# Side-chain swaps in an antibody Fv against a DUF1344 protein

The target is a DUF1344 domain-containing protein from Paracoccaceae: MRAYLLPATIMLSIGAGSIAMAAPTTTDGVIKSLDMKTHTVTLADGTAYMLPKGFKDPGLKVGEKVAVVWDMKGHVHEASAVSIVKS

The starting Fv, numbered sequentially along each chain: VH: QVQLVQSGAEVKKPGASVKVSCKASGYTFTNNHTHWVRQAPGQGLEWIGKIYLPEGKIHFNQKFEDRATLTVDRSTSTVYMELSSLRSEDTAVYYCAKTYMGGLDYWGQGTTVTVSS VL: DIQMTQSPSSLSASVGDRVTITCRTSGNVENYLAWYQQKPGKAPKLLIYNADILQDAVPSRFSGSGSGTDYTLTISSLQPEDFATYYCQHLGDESDTFGGGTKVEIK

Co-folded model of the target and the binder:
Amino acid sequence: MRAYLLPATIMLSIGAGSIAMAAPTTTDGVIKSLDMKTHTVTLADGTAYMLPKGFKDPGLKVGEKVAVVWDMKGHVHEASAVSIVKS
Amino acid sequence: QVQLVQSGAEVKKPGASVKVSCKASGYTFTNNHTHWVRQAPGQGLEWIGKIYLPEGKIHFNQKFEDRATLTVDRSTSTVYMELSSLRSEDTAVYYCAKTYMGGLDYWGQGTTVTVSS
Amino acid sequence: DIQMTQSPSSLSASVGDRVTITCRTSGNVENYLAWYQQKPGKAPKLLIYNADILQDAVPSRFSGSGSGTDYTLTISSLQPEDFATYYCQHLGDESDTFGGGTKVEIK
Repeated sequence: MRAYLLPATIMLSIGAGSIAMAAPTTTDGVIKSLDMKTHTVTLADGTAYMLPKGFKDPGLKVGEKVAVVWDMKGHVHEASAVSIVKS
Repeated sequence: QVQLVQSGAEVKKPGASVKVSCKASGYTFTNNHTHWVRQAPGQGLEWIGKIYLPEGKIHFNQKFEDRATLTVDRSTSTVYMELSSLRSEDTAVYYCAKTYMGGLDYWGQGTTVTVSS
Repeated sequence: DIQMTQSPSSLSASVGDRVTITCRTSGNVENYLAWYQQKPGKAPKLLIYNADILQDAVPSRFSGSGSGTDYTLTISSLQPEDFATYYCQHLGDESDTFGGGTKVEIK
């Protein structure tokens, strides 16, 4: 998709020469599987995310609802954060 | 069960077009890239292009940019690759494949396209 | 576009040999590199992704290593079913180039 997915906003349009930063995406979902040997978390929609280097596991378990902050790099959904979503 | 099932073999004359289908099942088709790769007889693998299905974003190998088209039918989970202005050197097996992380983990069975006078 | 140079283009080896295949890239591919095995008449099979992660159900005698522009596939003890052609691939943001392949033949 293409068009500006930036929050248009605002924003940027106002300042000539604005710098557009790639915004990470946050996805909420339920954990379907975890593989800490390959540093991978897969959500119920089937999307696999690579956990960041040095990731401190907060006790993630299959069935928990999480928020994953990620960017696409190459073909990899690279997570920068995974946090448990309290109900 | 992950499957990528491609359409059958094609025989074409130079100057014609070919359209190859790739029907996906057993995974979340719409969260993935689908790639197209070909292999001429006795030759290596050649990347043709890809489509990122969440956004519909398409990239091609520059060699094919002016002759290749990728389209998708989301209702049937099918990607199509069309190659126009065929030449004899386009004779190859054409594969579709899906992404898993930094690799192509499942491949279609291949579609042989023969271009001959 | 990133150019991928595999070496050697072919090699002869015996069952039990340690085999090393290299893939050199024209620019830093940041470990977004995969290795495939292909037997005649068959689609390629993913062995290694992200330079060093072994795909499920692939025997542990296969391993990947490297960084930057230099990557290696190693088969620690060659088996009869490993005689095949091997390919590296960069999976980039916009281009996904394959190496030229390495044919591993029985000696």

Every structure and binding outcome here is a prediction from a computed interface, with nothing measured.

## The VH loops near target Met72 and His75

Trial 1. VH His33, in CDR-H1, packs against target His75 and hydrogen-bonds to it. Say we engineer VH His33→Tyr into the binder: gain, loss, or no real change in predicted binding?

Result: No real change is predicted, so the starting design remains the baseline. Tyrosine keeps the packing but loses the hydrogen bond, which suggests that either ring can serve here.

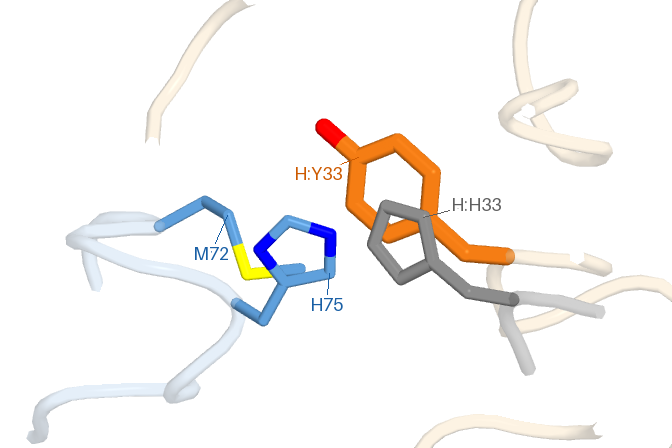
VH His33→Tyr beside target Met72 and His75, with the old side chain gray, the new one orange and target residues blue. In every panel, a dashed line is a polar contact in that particular model; the discussion ignores those that don't recur across predictions.

Trial 2. VH Tyr52, in CDR-H2, rests against target Met72. Is VH Tyr52→Leu an upgrade?

Result: No, it is a large predicted downgrade, with no reliable docked structure. Methionine packs well against aromatic faces, and a smaller, branched leucine probably cannot supply that surface.

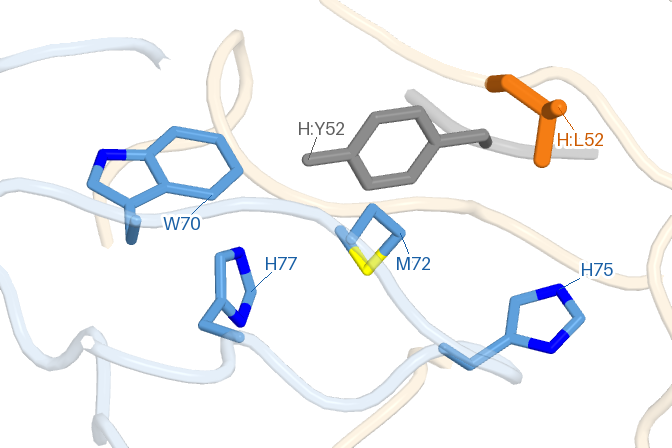
VH Tyr52→Leu with target Trp70, Met72, His75 and His77.

## CDR-H3 and its neighbours

Trial 3. VH Gly102, in CDR-H3, only grazes target Val76, while VL Leu91, in CDR-L3, packs against target His75. Can we order VH Gly102→His / VL Leu91→Tyr without expecting to lose binding?

Result: Yes, binding is predicted to improve, and this becomes the baseline. VH His102 covers target Met50 and Val76, and its backbone hydrogen-bonds to target His75. VL Tyr91 touches both His75 and Val76. The pose shifts: VH Asn31 and Asn32 gain contacts, while VH Thr28 and Lys50 lose theirs. The rings probably fill space over a hydrophobic patch, though this trial cannot divide the credit.

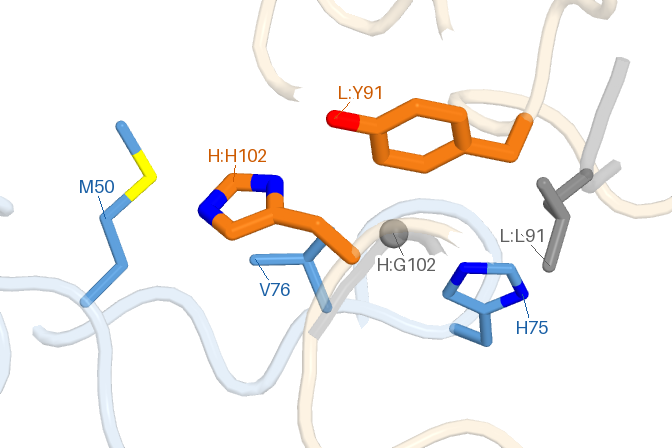
VH Gly102→His / VL Leu91→Tyr with target Met50, His75 and Val76.

Trial 4. VH Pro54, in CDR-H2, has no lasting contact with the target. VH Met101, in CDR-H3, lies across target Thr40, Ala48, Tyr49, Met50 and Val76. With VH Pro54→Lys / VH Met101→Leu, should we expect gain, loss, or no real change?

Result: A large predicted loss, and the complex cannot be modelled with confidence. Leucine may fit the patch less well than flexible methionine, or removing proline may loosen CDR-H2. Either swap could be responsible.

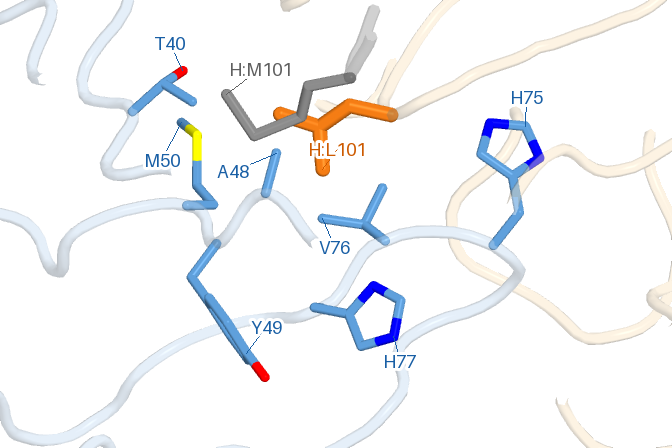
VH Met101→Leu with target Thr40, Ala48, Tyr49, Met50, His75, Val76 and His77.

Trial 5. VH Tyr100, in CDR-H3, hydrogen-bonds to target Thr42 and packs against target Ala48. VL Glu30, in CDR-L1, forms a salt bridge with target Lys73. Is VH Tyr100→Arg / VL Glu30→Asp an upgrade?

Result: No, it is a predicted downgrade. Aspartate keeps the salt bridge, and arginine still touches Ala48, but the bond to Thr42 is gone. VH Asn31 also loses target Thr47, and VH Asn32 loses target His75. Arginine may suit this uncharged surface poorly, although the shorter acid could contribute too.

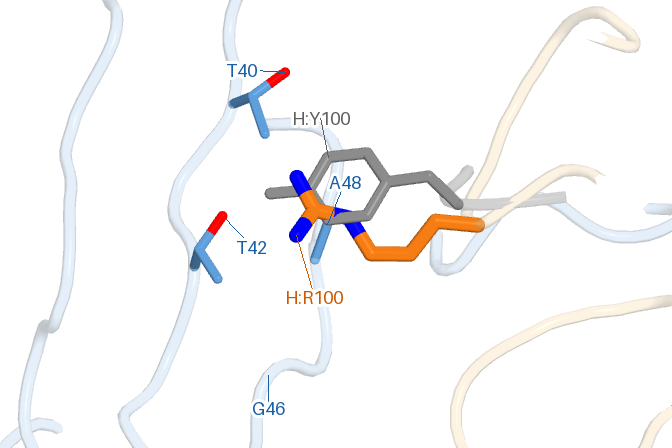
VH Tyr100→Arg with target Thr40, Thr42, Gly46 and Ala48.

Trial 6. VH His102 packs against target Met50 and Val76, with a backbone hydrogen bond to target His75. Can we order the reversion VH His102→Gly without expecting to lose binding?

Result: No, predicted binding drops sharply. Glycine keeps the backbone bond but loses the packing. Hydrogen bonds rearrange elsewhere, including the return of one from VH Thr28 to target Asp45, without making up the difference. The histidine side chain therefore matters, probably by covering Met50 and Val76.

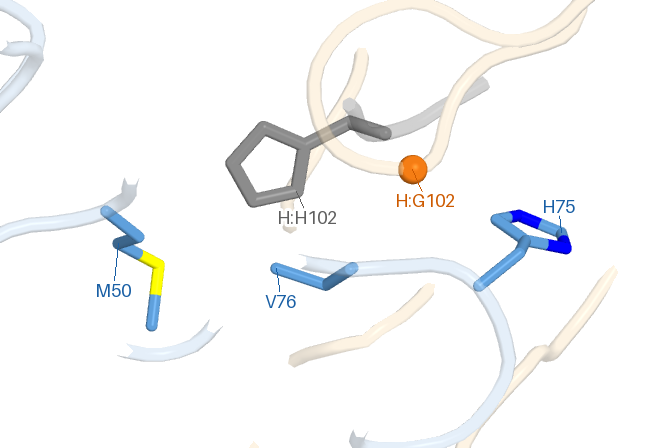
VH His102→Gly with target Met50, His75 and Val76.

Trial 7. In CDR-H3, VH Thr99 packs against target His75, and VH Leu104 just brushes it. Say we introduce VH Thr99→Pro / VH Leu104→Gly: gain, loss, or no real change?

Result: A large loss is predicted, and no dependable pose emerges. Proline restricts the backbone, while glycine frees it and removes bulk. Either could distort the loop that meets His75.

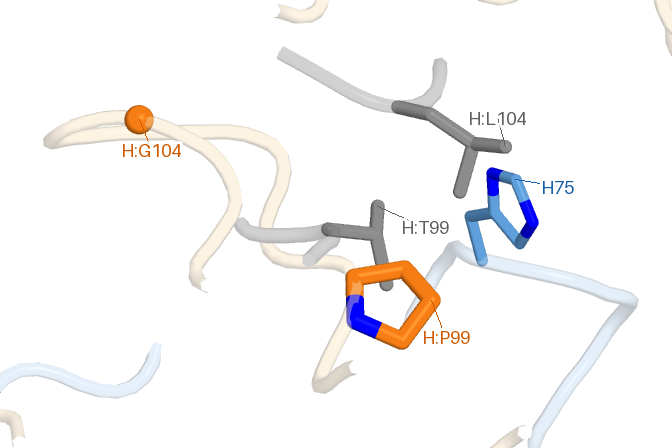
VH Thr99→Pro / VH Leu104→Gly with target His75.

## The VL side and the contacts around it

Trial 8. VL Tyr49, a framework residue, makes only glancing contact with target Thr38. Is VL Tyr49→Gly an upgrade?

Result: Yes, it is a predicted upgrade and becomes the baseline. Glycine makes no persistent target contact. Hydrogen bonds to target His75 now come from VH Thr99 and the VH Met101 backbone, replacing those from VH Asn32 and the VH His102 backbone. VH Thr28 regains the backbone of target Asp45. Removing the ring may give CDR-H3 room to settle, but the contacts do not establish the cause.

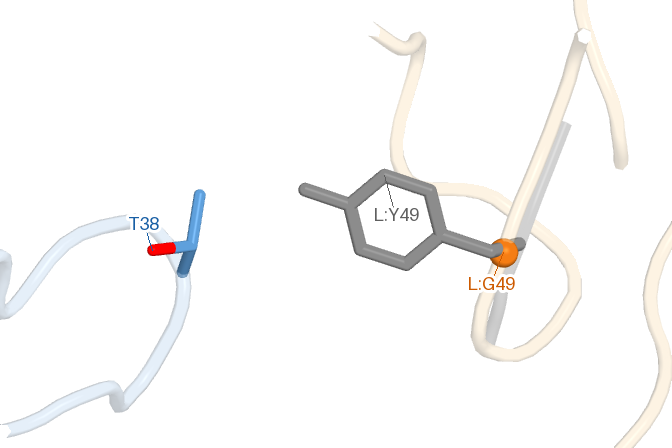
VL Tyr49→Gly with target Thr38.

Trial 9. VH Tyr100 now packs against target Thr42 and Ala48 and still hydrogen-bonds to Thr42. VL Asp93, in CDR-L3, scarcely reaches target Gly74. Can we order VH Tyr100→Met / VL Asp93→Glu without expecting to lose binding?

Result: No, predicted binding falls steeply, with no trustworthy pose. Methionine, like arginine earlier, lacks tyrosine's ring and hydroxyl. That is a plausible shared cause, but both trials include a second swap.

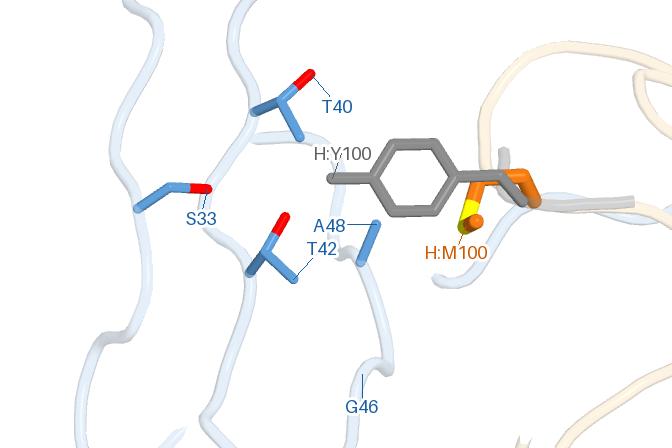
VH Tyr100→Met with target Ser33, Thr40, Thr42, Gly46 and Ala48.

Trial 10. VL Tyr91 packs against target His75 and Val76. Say we make the reversion VL Tyr91→Leu: gain, loss, or no real change?

Result: A large predicted loss, leaving the binder's placement uncertain. Leucine sat here in the starting design, but this baseline appears to rely on the broader ring spanning both target residues. Each swap from trial 3 has now mattered when undone alone.

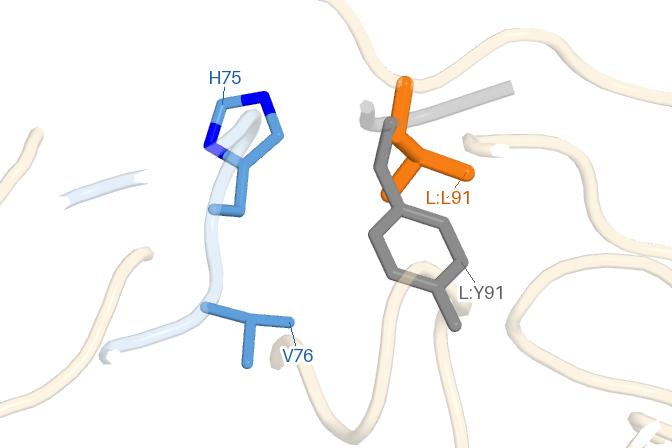
VL Tyr91→Leu with target His75 and Val76.

Trial 11. VH His33 now packs against target Met72 and His75, while VL Tyr91 contacts target His75 and Val76. Is VH His33→Leu / VL Tyr91→Leu an upgrade?

Result: No, it is a large predicted downgrade, again without a credible pose. The VL swap alone is enough for that, so we learn only that leucine at VH 33 does not rescue it.

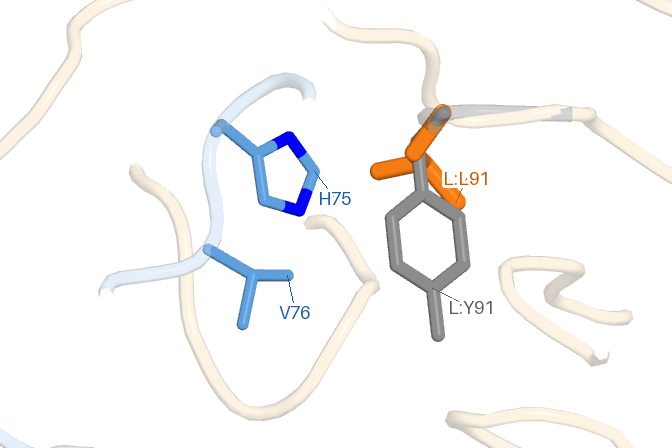
VL Tyr91→Leu with target His75 and Val76, the variant overlaid on the baseline's pose.

## The target's strands and His75 loop

Trial 12. VH Met101 packs against target Thr40, Ala48, Tyr49 and Met50, and its backbone hydrogen-bonds to target His75. Can we order VH Met101→His without expecting to lose binding?

Result: No, a large drop is predicted. Histidine hydrogen-bonds to Thr40 and touches Thr40, Met50 and target Val76, but gives up Ala48, Tyr49 and the His75 bond. VH Thr28 also loses its bond to target Asp45. A long, flexible, nonpolar chain seems to follow this surface best, which would fit the leucine variant too.

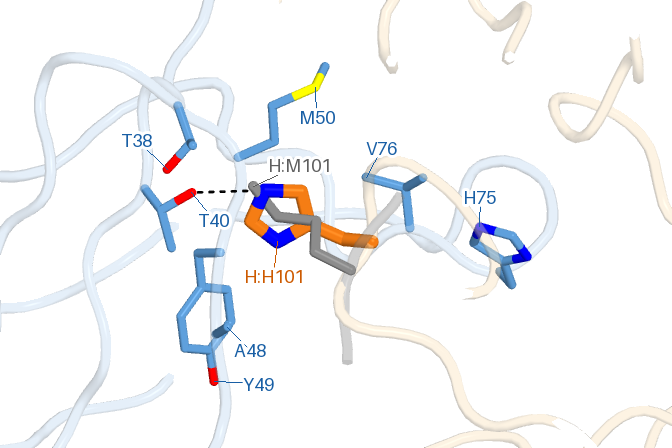
VH Met101→His with target Thr38, Thr40, Ala48, Tyr49, Met50, His75 and Val76.

Trial 13. VH Thr28, in CDR-H1, packs against target Asp45 and hydrogen-bonds to its backbone. VL Gly92, in CDR-L3, forms a backbone-to-backbone hydrogen bond with target Gly74. With VH Thr28→Asn / VL Gly92→Arg, should we expect gain, loss, or no real change?

Result: A large predicted loss. Asparagine still packs against and bonds to Asp45, but arginine loses the Gly74 bond and only skims target Lys73. VH Asn31 loses its bond to the Asp45 backbone and VL Tyr32 leaves target Val76, though VL Asp96 gains a bond to target His75. A bulky positive residue near Lys73 is the likelier culprit, but neither swap is tested alone.

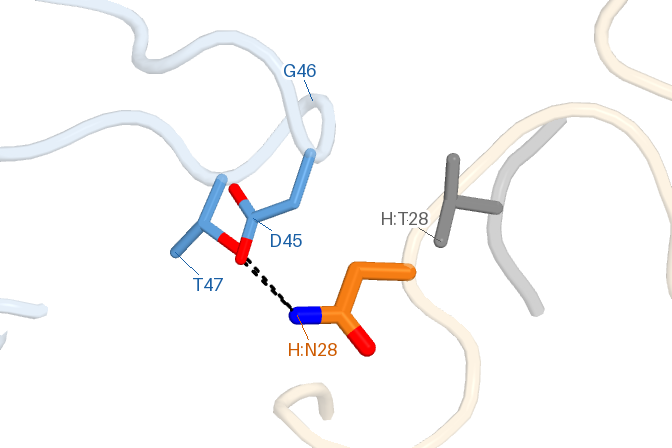
VH Thr28→Asn with target Asp45, Gly46 and Thr47.

Trial 14. VH His35, in CDR-H1, both packs against and hydrogen-bonds to target His75. Is VH His35→Arg an upgrade?

Result: No, it is a large predicted downgrade, and no convincing complex forms in the model. Arginine is probably too long, and its charge too costly to bury, in the crowded space around His75.

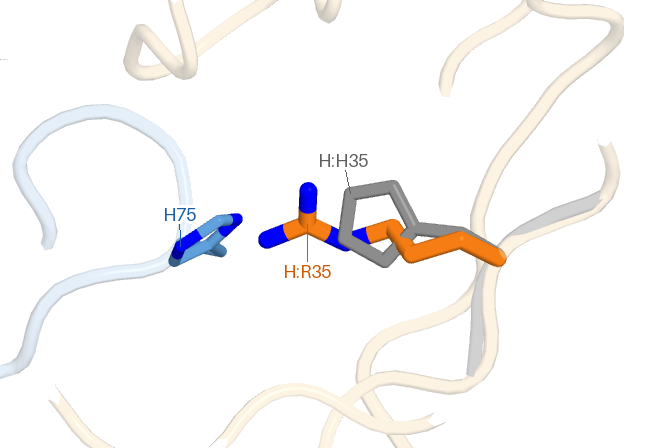
VH His35→Arg with target His75, the variant overlaid on the baseline's pose.

Trial 15. VH His102 lies against target Met50 and Val76. Can we order VH His102→Ala without expecting to lose binding?

Result: No, predicted binding drops sharply and the pose becomes uncertain. Alanine, like glycine, is presumably too small to cover this patch.

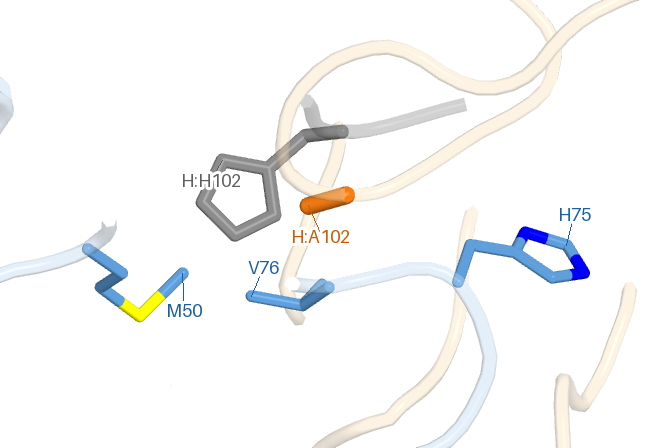
VH His102→Ala with target Met50, His75 and Val76.

## What this target wants

The best design comes from trial 8 and carries VH Gly102→His / VL Tyr49→Gly / VL Leu91→Tyr. It is predicted to bind far better than the start, with moderate confidence in the modelled interface.

Its sequence is: VH: QVQLVQSGAEVKKPGASVKVSCKASGYTFTNNHTHWVRQAPGQGLEWIGKIYLPEGKIHFNQKFEDRATLTVDRSTSTVYMELSSLRSEDTAVYYCAKTYMHGLDYWGQGTTVTVSS VL: DIQMTQSPSSLSASVGDRVTITCRTSGNVENYLAWYQQKPGKAPKLLIGNADILQDAVPSRFSGSGSGTDYTLTISSLQPEDFATYYCQHYGDESDTFGGGTKVEIK

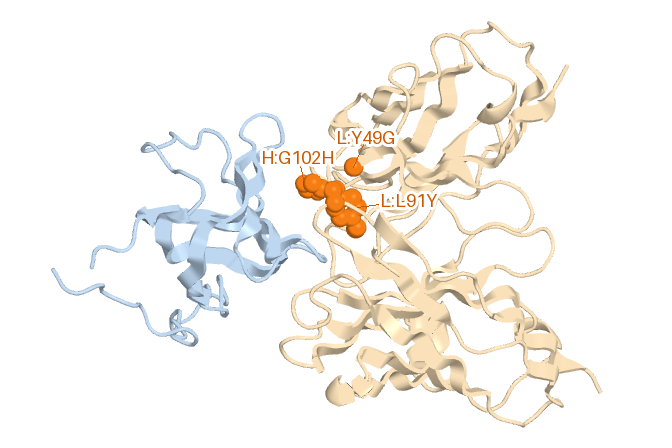
The final complex, with the target pale blue, the binder pale orange and side chains that differ from the start as orange spheres.

The predictions favor enclosing target His75 with rings and hydrogen-bond partners: VH His33, His35 and Thr99, the CDR-H3 backbone, and VL Tyr91. Beside it, they favor ring-sized bulk at VH 102 over target Met50 and Val76, flexible methionine at VH 101 across the target's strands, and aromatic VH Tyr52 against target Met72 and His77. Glycine is preferred to tyrosine at VL 49.

With less direct evidence, they favor keeping VH Tyr100 on target Thr42 and VL Gly92 against target Gly74. At the rim, the best model also retains VH Thr28 and Asn31 at target Asp45, VL Glu30 paired with target Lys73, and VL Tyr32 bonded to target Glu78.

The predictions argue against shrinking VH 102, replacing the rings at VH 52 or VL 91 with leucine, and putting histidine at VH 101 or arginine at VH 35. Proline and glycine introduced together at the ends of CDR-H3 also fare poorly.